# Tuning a nanobody against an MftR C-terminal domain protein

The starting design is a 126-residue nanobody (VHH) that sits across a helix and nearby loops of an MftR C-terminal domain-containing protein from Thermomonosporaceae. All structures and binding effects here are computed rather than measured. Numbering runs sequentially along each chain, without an antibody numbering scheme.

Target sequence: MNDIKTRRLQARGRVPTAVHTALVDQLEQEIERKLLTPLSLLLDEGHAAGAVRLARRQLAADAQMWAAQLLGPDEELAVTLAHRLLAALYADGFEVPLSWWRTPLGRVIARRIGHPSADSVSRTVAGAMLGITRQGVQDLINRGKLARHPDGGVSVASVRERINRTWLQDSHEAAGCGH

Starting nanobody: QVQLVESGGGLVQAGGSLRLSCAASGRTFELYAIGWFRQAPGKEREIVGAIRGLAGTTYYADSVRGRVTISRDYAQNTVYLQMNSLKPEDTAVYYCAAPSKLFVKDYYRESSYSYWGQGTQVTVSS

In silico complex, binder last:
């Protein structure tokens, strides 16, 4: 029987480099587009330009660390960081296309938080969060694998639970065999 | 987990002023909306006002507009409700509340709030 430390190291070692790199790229691109570029457009040259350059350097380094934390084993750190990133990147409100849930950040948010603005979602949104079709969501509801919310939608808590169950299975399978 | 504790209630004469405090514990308190509600005897609980997280945008109910101000002290994790020109009809138990979700579209509606303080009594005498 593996101890908790051994299982954590094995699970940590199974996060693909491609997943980490893609998350870093997304964080850098979204921070640049939503925060740094607008700031650069508004500020005069000189000291303000130097401050923006310094911020870009620091955020490039920080994006590596943030991706590691978001994907890492410390749930409370990951959730805290995810909330701070969401608040910074979606200050005007959380409105995203369905395809956003397939992005590296969208997958992390769905796993760590679920949905940051709702307890209940449509089957279409639940499908995007799970990476399955709307009909696939209905099949899971019919089989008792996802729960309805009292308002008639799909329970976000049950969606998050299923995402996390699948993530743990993938982590254990990768750690446990050459399969 | 958010814990909320109101303070600053008491007895005040009509025309007076009072400042209520809502002390919050928990991570990322500064990111969440905080609402102020009140319930007078025999009445339904109603919104007084609310403040968004980092943006600090405020909402005030029509019955109190111009007489109240909501502000936030991020360093002390505290939200204030400053009430001026108090009237006897402002007599109520005042509550602060927080939602469970980071993003709340209708932060002025009671149904958006999940965590509630114990309440503090405000009594305005004639």
């Amino acid at each position: 029987m593996n101890d908790i430390k051994t299982r954590r190291l094995q699970a940590r070692g199974r996060v693909p480099t491609a997943v980490h790199t893609a998350l870093v790229d997304q964080l850098e691109q979204e921070i640049e587009r939503k925060l740094l570029t607008p700031l650069s457009l508004l500020l005069d040259e000189g000291h303000a330009a130097g401050a923006v350059r310094l911020a870009r350097r620091q955020l490039a380094a920080d994006a590596q660390m943030w991706a590691a934390q978001l994907l890492g084993p410390d749930e409370e750190l990951a959730v805290t960081l995810a909330h701070r990133l969401l608040a910074a990147l979606y200050a005007d409100g959380f409105e995203v296309p369905l395809s956003w849930w397939r992005t590296p950040l969208g997958r992390v948010i769905a796993r760590r938080i679920g949905h940051p603005s709702a307890d209940s979602v449509s089957r279409t949104v639940a499908g995007a969060m799970l990476g399955i079709t709307r009909q696939g969501v209905q099949d899971l509801i019919n089989r008792g694998k996802l729960a309805r919310h009292p308002d008639g939608g799909v329970s976000v808590a049950s969606v998050r639970e299923r995402i996390n169950r699948t993530w743990l299975q993938d982590s254990h399978e990768a750690a446990g065999c050459g399969h | 987990q958010v814990q909320l504790v109101e303070s600053g209630g008491g007895l005040v004469q009509a025309g007076g002023s009072l400042r209520l405090s809502c002390a919050a514990s928990g991570r990322t308190f500064e990111l969440y909306a905080i609402g102020w509600f009140r319930q007078a005897p025999g009445k339904e609980r109603e919104i007084v006002g609310a403040i968004r997280g980092l943006a600090g945008t405020t909402y005030y109910a029509d019955s109190v507009r111009g007489r109240v101000t909501i502000s936030r002290d991020y360093a002390q994790n505290t939200v204030y409700l400053q009430m001026n020109s108090l009237k006897p009809e402002d007599t109520a138990v005042y509550y602060c509340a927080a939602p469970s979700k980071l993003f709340v579209k209708d932060y002025y509606r009671e149904s958006s709030y999940s965590y509630w303080g114990q309440g503090t009594q405000v009594t305005v005498s004639s």

The binder's CDR1 lies along the helix. Its R27 and E30 form salt bridges with the target's E76 and R84, respectively, and its L31 rests on H83, R84 and A87.

In CDR3, the binder's K101 lies against target residues P116 through D119, hydrogen bonding to the backbone of H115 and A118 and pairing with the charge of D119. Binder L102 covers the target's H83, L86 and A87, while binder F103 contacts L86, Y90, F94, P116 and S117. Both also make backbone-to-backbone hydrogen bonds with P116.

Each mutant is built on and compared with the parent, meaning the best design up to that point. Mutations are always in the binder.

## CDR1 and CDR2 beside the helix

The sequence containing Y32F is predicted to bind the target more tightly. In CDR1, Y32 only grazes the target's H83, whereas F32 packs against it. The mutation keeps the aromatic ring and removes its hydroxyl, which may let the ring settle against the histidine without a polar group to accommodate. Y32F joins the parent.

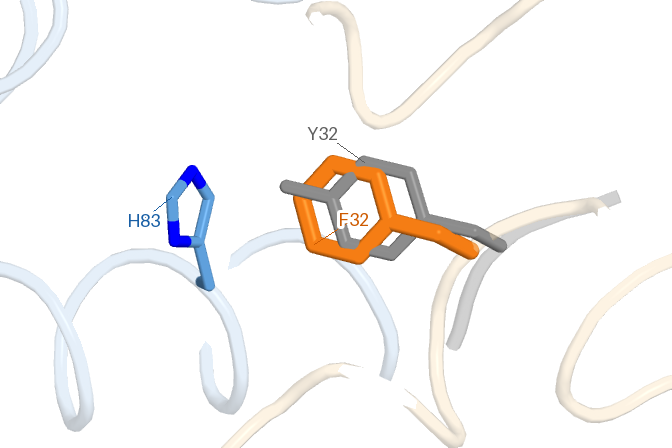
Y32F beside the target's H83, with the old side chain in gray, the new one in orange and target residues in blue. These views use one predicted model apiece and draw its polar contacts as dashes; the text follows the consensus of the predictions, so the two can differ.

Here is the call for A55G: predicted binding is about flat. Neither alanine nor glycine at this CDR2 position keeps a contact with the target, so removing the methyl group has little to disturb. The parent keeps A55.

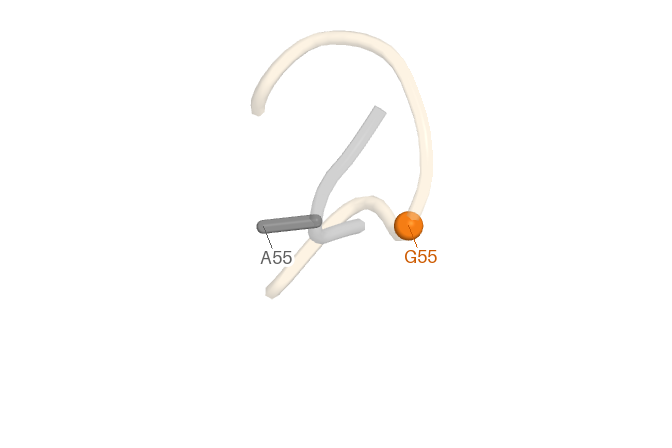
A55G, with no target residue near enough to draw.

## CDR3 and CDR1 around H83 and the P116 loop

Following L31I/I34A/K101R/L102P, the target is expected to be bound far worse than by the parent. No reliable pose emerges, so the new contacts are unknown. I34 has no steady contact to lose, but the other three positions all touch the target. Proline at 102 lacks a backbone NH and restricts the loop just where it pairs with target P116, and arginine at 101 keeps the charge while changing its shape. Both are plausible problems, but the four mutations cannot be separated, and none is kept.

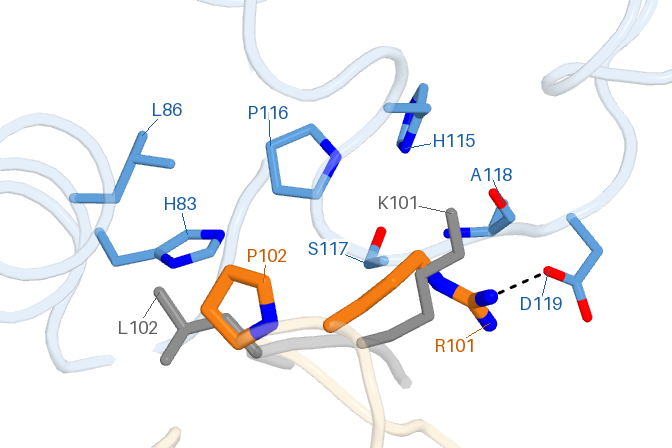
K101R and L102P with target H83, L86 and the H115 to D119 loop.

Under L102V, the modelled interface becomes weaker. Valine still reaches the target's H83 and L86, but the A87 contact and the backbone hydrogen bond to P116 are gone. It is shorter than leucine and branches next to the backbone, so it probably struggles to reach the helix while keeping the main chain against the loop. Leucine stays.

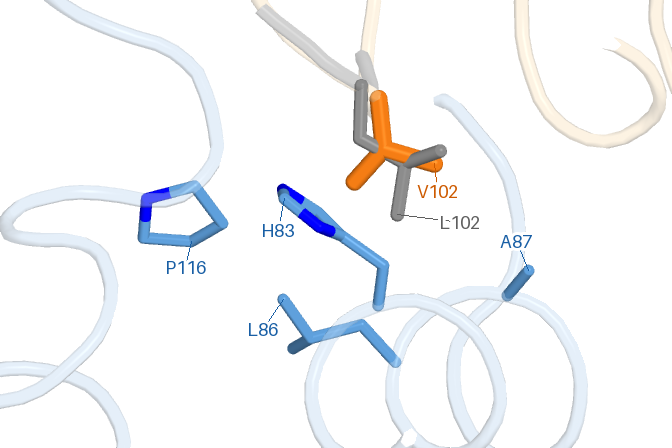
L102V with target H83, L86, A87 and P116.

The sequence containing F32H is predicted to bind more loosely. The phenylalanine's packing on target H83 gives way to no lasting contact at all. Both histidine and the original tyrosine do worse than phenylalanine, which suggests that this spot prefers a ring without polar atoms. The parent retains F32.

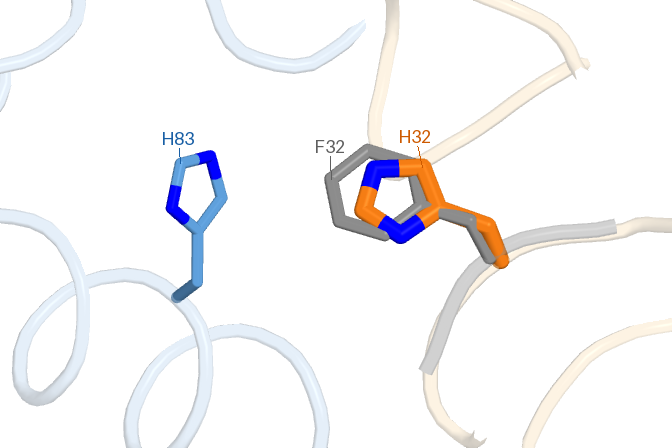
F32H next to target H83.

The call for K101D is that predicted binding is sharply down. The mutant has no dependable pose, and it is dropped. Lysine lays its long chain along the target loop and offers a positive tip to backbone carbonyls and D119. Aspartate is much shorter, cannot donate those hydrogen bonds in its charged form, and would likely repel D119.

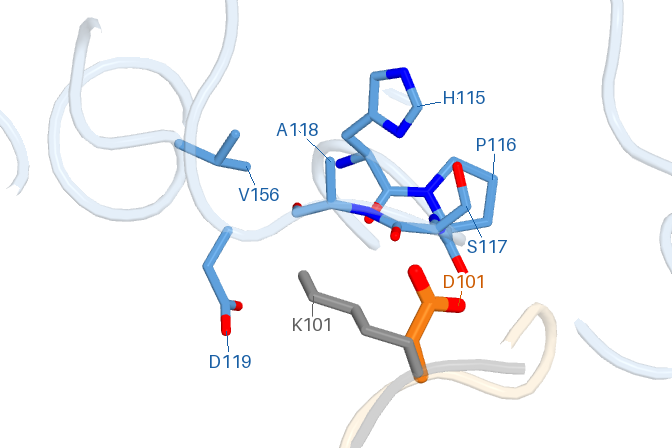
K101D laid onto the parent's pose, with target H115 to D119 and V156.

## CDR2 and CDR1 around A87

Following L54P, the target is predicted to be bound better than by the parent. Yet this CDR2 leucine packs on the target's A87, and the proline makes no steady contact, so the contacts do not explain the gain. Proline limits backbone motion and might favor a useful loop shape, though that is only an inference. L54P is carried forward.

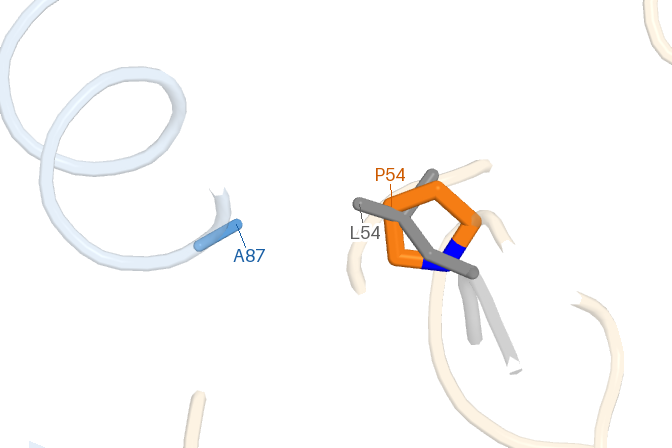
L54P near target A87.

Under L31I, the computed interface weakens. In this parent, L31 touches the target's H83 and R84. Isoleucine touches H83 and A87 instead, and the binder's T28 loses its packing on target T80. The two side chains are equal in size and similarly nonpolar, so the cost probably comes from shape and a small shift of CDR1 along the helix. The mutation is not kept.

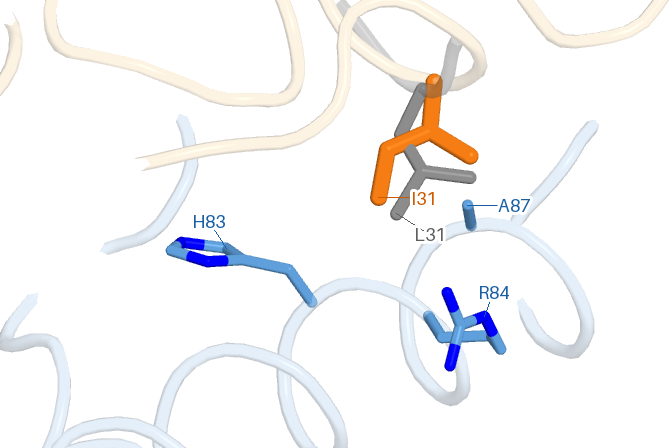
L31I with target H83, R84 and A87.

## CDR3 between the helix and the loop

The sequence containing L31S/K101H/L102K/F103L is expected to bind far more loosely. It cannot be placed on the target with confidence. Serine removes most of the nonpolar surface at 31, histidine lacks lysine's reach and dependable charge, lysine brings a charge to the patch around target L86, and leucine replaces the ring beside target Y90 and F94. Any of these could contribute, and the whole set is discarded.

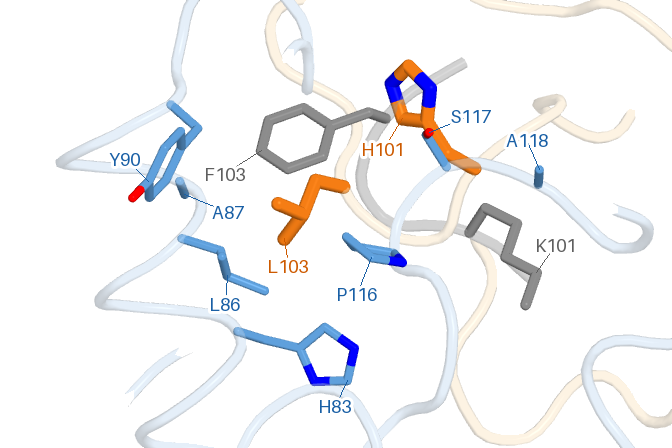
F103L and K101H with target H83, L86, A87, Y90 and P116 to A118.

For E30V/F32Y/K101G/L102E, the call is that predicted binding is far down. Again there is no trustworthy pose. E30V removes the charge that pairs with target R84, F32Y undoes an earlier gain, K101G deletes the side chain that holds the target loop, and L102E puts an acid where leucine meets a largely nonpolar surface. Their individual shares are unknown, and the parent is unchanged.

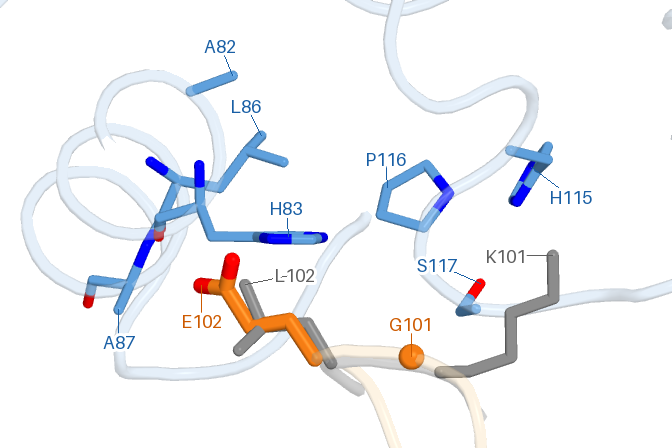
K101G and L102E laid onto the parent's pose, with target A82, H83, L86, A87 and H115 to S117.

Following L102Y, the target is predicted to be bound far worse than by the parent. This one mutation is enough to leave the pose uncertain. Leucine fits against the target's H83, L86 and A87 while its backbone pairs with P116, and a rigid ring with a hydroxyl may be too bulky for that space. Since the smaller valine also loses ground, the site seems to need a close match in size and shape. L102 remains.

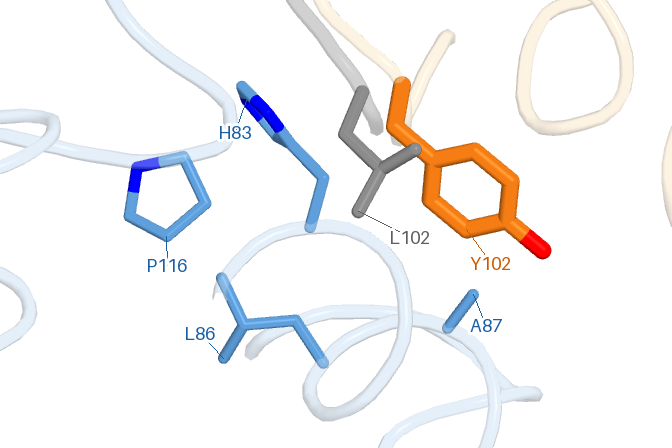
L102Y with target H83, L86, A87 and P116.

## The Y90 to F94 loop and its neighbors

Under G26P/I34R/A55G/F103Y, the interface is predicted to become stronger. The clearest local change is in CDR3. Y103 keeps the phenylalanine's contacts, adds packing on target G93, and hydrogen bonds to the backbone of target L86 and Y90. Backbone carbonyls near the end of a helix are often available to a donor such as a tyrosine hydroxyl.

The other three replace residues with no steady contact. P26 now brushes target E76, G55 brushes A91, and R34 stays clear of the target. Elsewhere, binder R52 gains a hydrogen bond to the backbone of A91, and binder T28 moves its packing from T80 to V79. On the other side of the ledger, binder L31 loses H83, L102 loses A87, and R27 comes close to the like-charged target R84.

F103Y is an appealing explanation, especially as A55G alone made little difference in an earlier parent, but no mutant isolates it. All four mutations enter the parent.

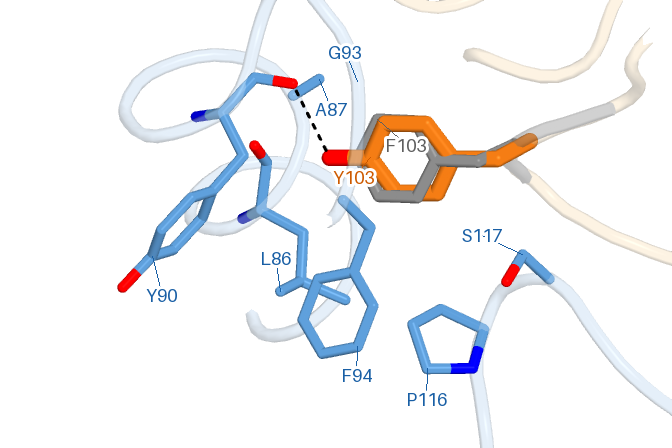
F103Y with target L86, A87, Y90, G93, F94, P116 and S117.

The sequence containing P54G is predicted to bind more loosely. In the current parent, P54 packs on the target's A87 and A91. Glycine holds neither contact, binder R52 loses its hydrogen bonds to the backbone of A91 and D92, and binder T28 comes off V79. Losing the side chain and loosening CDR2 could both play a part. Proline stays.

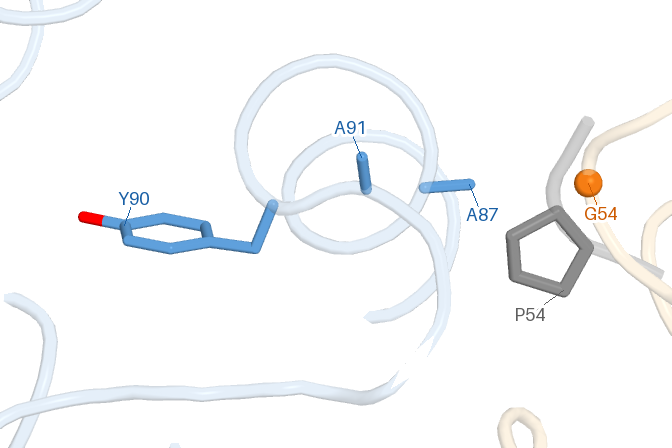
P54G with target A87, Y90 and A91.

Here is the call for P54Y: computed binding is roughly flat. Tyrosine keeps the packing on target A87, gives up A91 and adds a hydrogen bond to D92, while binder R52 again loses both bonds to the target backbone. This looks like an even trade, in which a new contact makes up for those that accompany proline. Rigidity is therefore unlikely to be the only way to satisfy this position. The parent keeps P54.

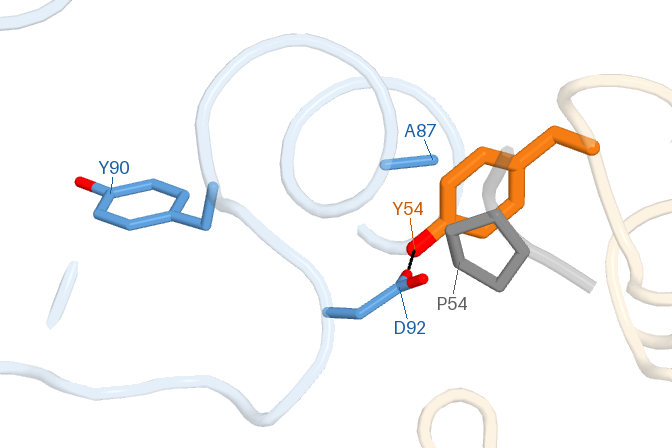
P54Y with target A87, Y90 and D92, the parent laid onto the mutant's pose.

## CDR1 and CDR3 along the helix and the D119 loop

Following T28R, the target is expected to be bound about as well as by the parent. In CDR1, T28 packs on target E76 and V79 and hydrogen bonds to H83 through its backbone. Arginine packs on V79 and H83 without that bond, while binder R27 picks up T80 and L31 picks up A87. The contacts seem to be redistributed with no net benefit, and the new positive charge forms no salt bridge with E76. T28 is retained.

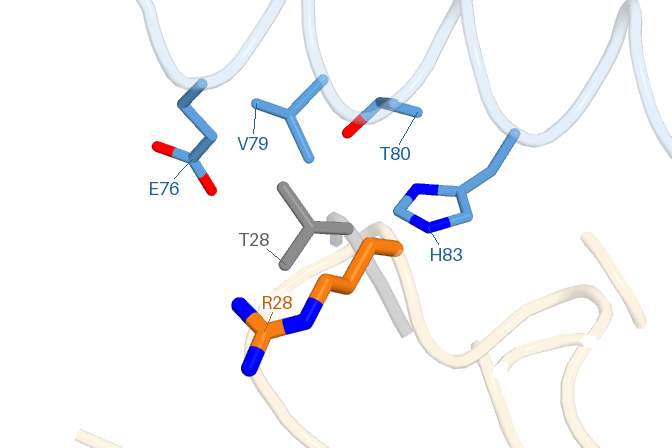
T28R with target E76, V79, T80 and H83.

Under R109E, the modelled interface becomes neither appreciably stronger nor weaker. Although this residue belongs to CDR3, neither side chain steadily touches the target, which probably explains why a full charge reversal is tolerated. It is not carried forward.

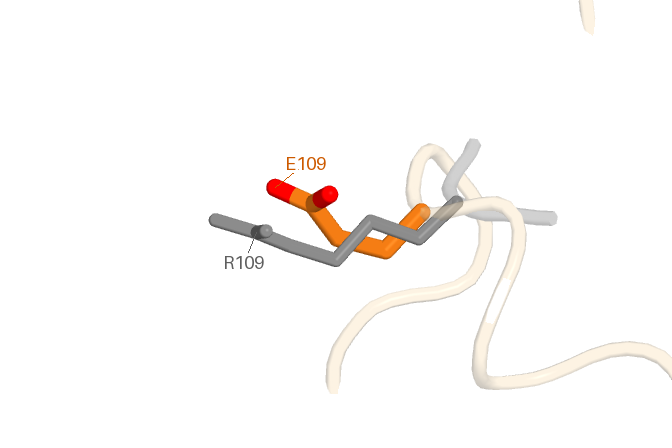
R109E, with no target residue close enough to show.

The sequence containing K101D, now built on the updated parent, is predicted to bind far more loosely. Lysine still makes the same contacts with target H115 through D119, and aspartate again leaves no convincing pose. The gains made elsewhere do not compensate. Compared with R109E, this suggests that charge matters through its local partners, here D119 and the loop's carbonyls. K101 stays.

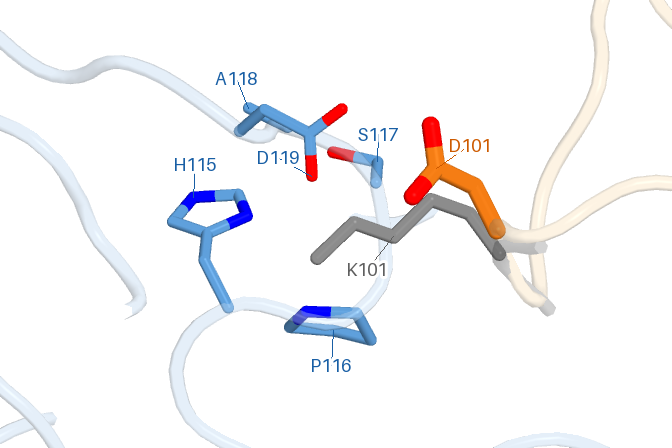
K101D laid onto the parent's pose, with target H115 to D119.

The call for L31V is that predicted binding is up. Leucine in this parent touches only the target's R84, while valine packs on H83, R84 and A87. Binder R27 and T28 both gain packing on T80, and T28 gains a hydrogen bond to H83 while giving up V79. The smaller side chain may let CDR1 sit closer to the helix. Branching near the backbone is unlikely to be the whole reason, because isoleucine shares that feature and did worse than leucine, albeit in an earlier parent. L31V is kept.

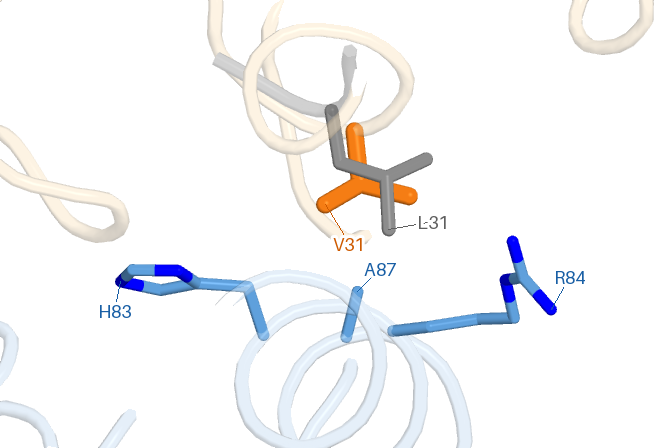
L31V with target H83, R84 and A87.

## What this target wants from a binder

The best design carries G26P/L31V/Y32F/I34R/L54P/A55G/F103Y. It has a confidently modelled interface and is predicted to bind far better than the starting nanobody.

Final nanobody: QVQLVESGGGLVQAGGSLRLSCAASPRTFEVFARGWFRQAPGKEREIVGAIRGPGGTTYYADSVRGRVTISRDYAQNTVYLQMNSLKPEDTAVYYCAAPSKLYVKDYYRESSYSYWGQGTQVTVSS

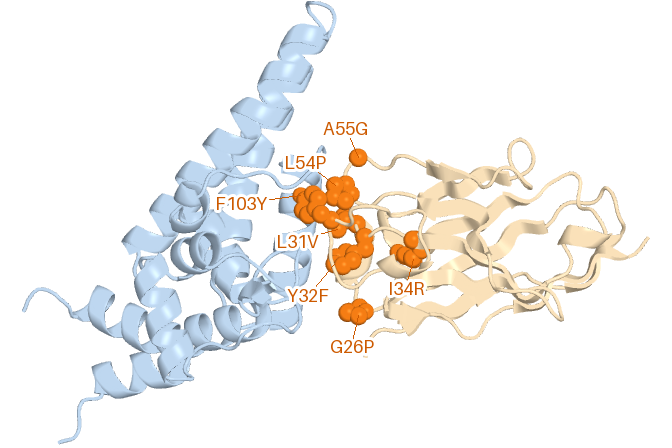
The whole final complex, with the target in pale blue, the binder in pale orange and side chains that differ from the start as orange spheres.

The predictions favor an interface anchored by binder positions 101 to 103. Position 101 suits lysine, which reaches the target's D119 and the backbone of H115 and A118. Position 102 suits leucine, packed on H83 and L86 with its backbone paired to P116. Position 103 holds an aromatic ring among Y90, F94 and P116. Tyrosine there adds hydrogen bonds to the target backbone, though its own contribution is untested.

Along the helix, the predictions favor a small nonpolar valine at binder position 31 and a phenylalanine at 32 against target H83. Binder E30 keeps its salt bridge to R84, and T28 contacts T80 and H83, although arginine did about as well at 28. In CDR2, the favored proline at 54 rests on the target's A87 and A91 while binder R52 bonds to the neighboring backbone, and tyrosine at 54 is a comparable alternative.

The models argue against aspartate at 101, valine or tyrosine at 102, polar rings at 32, isoleucine at 31, glycine at 54, and replacing several of the central contact residues at once. Single mutations at 55 and 109, where there is no steady contact, make little predicted difference.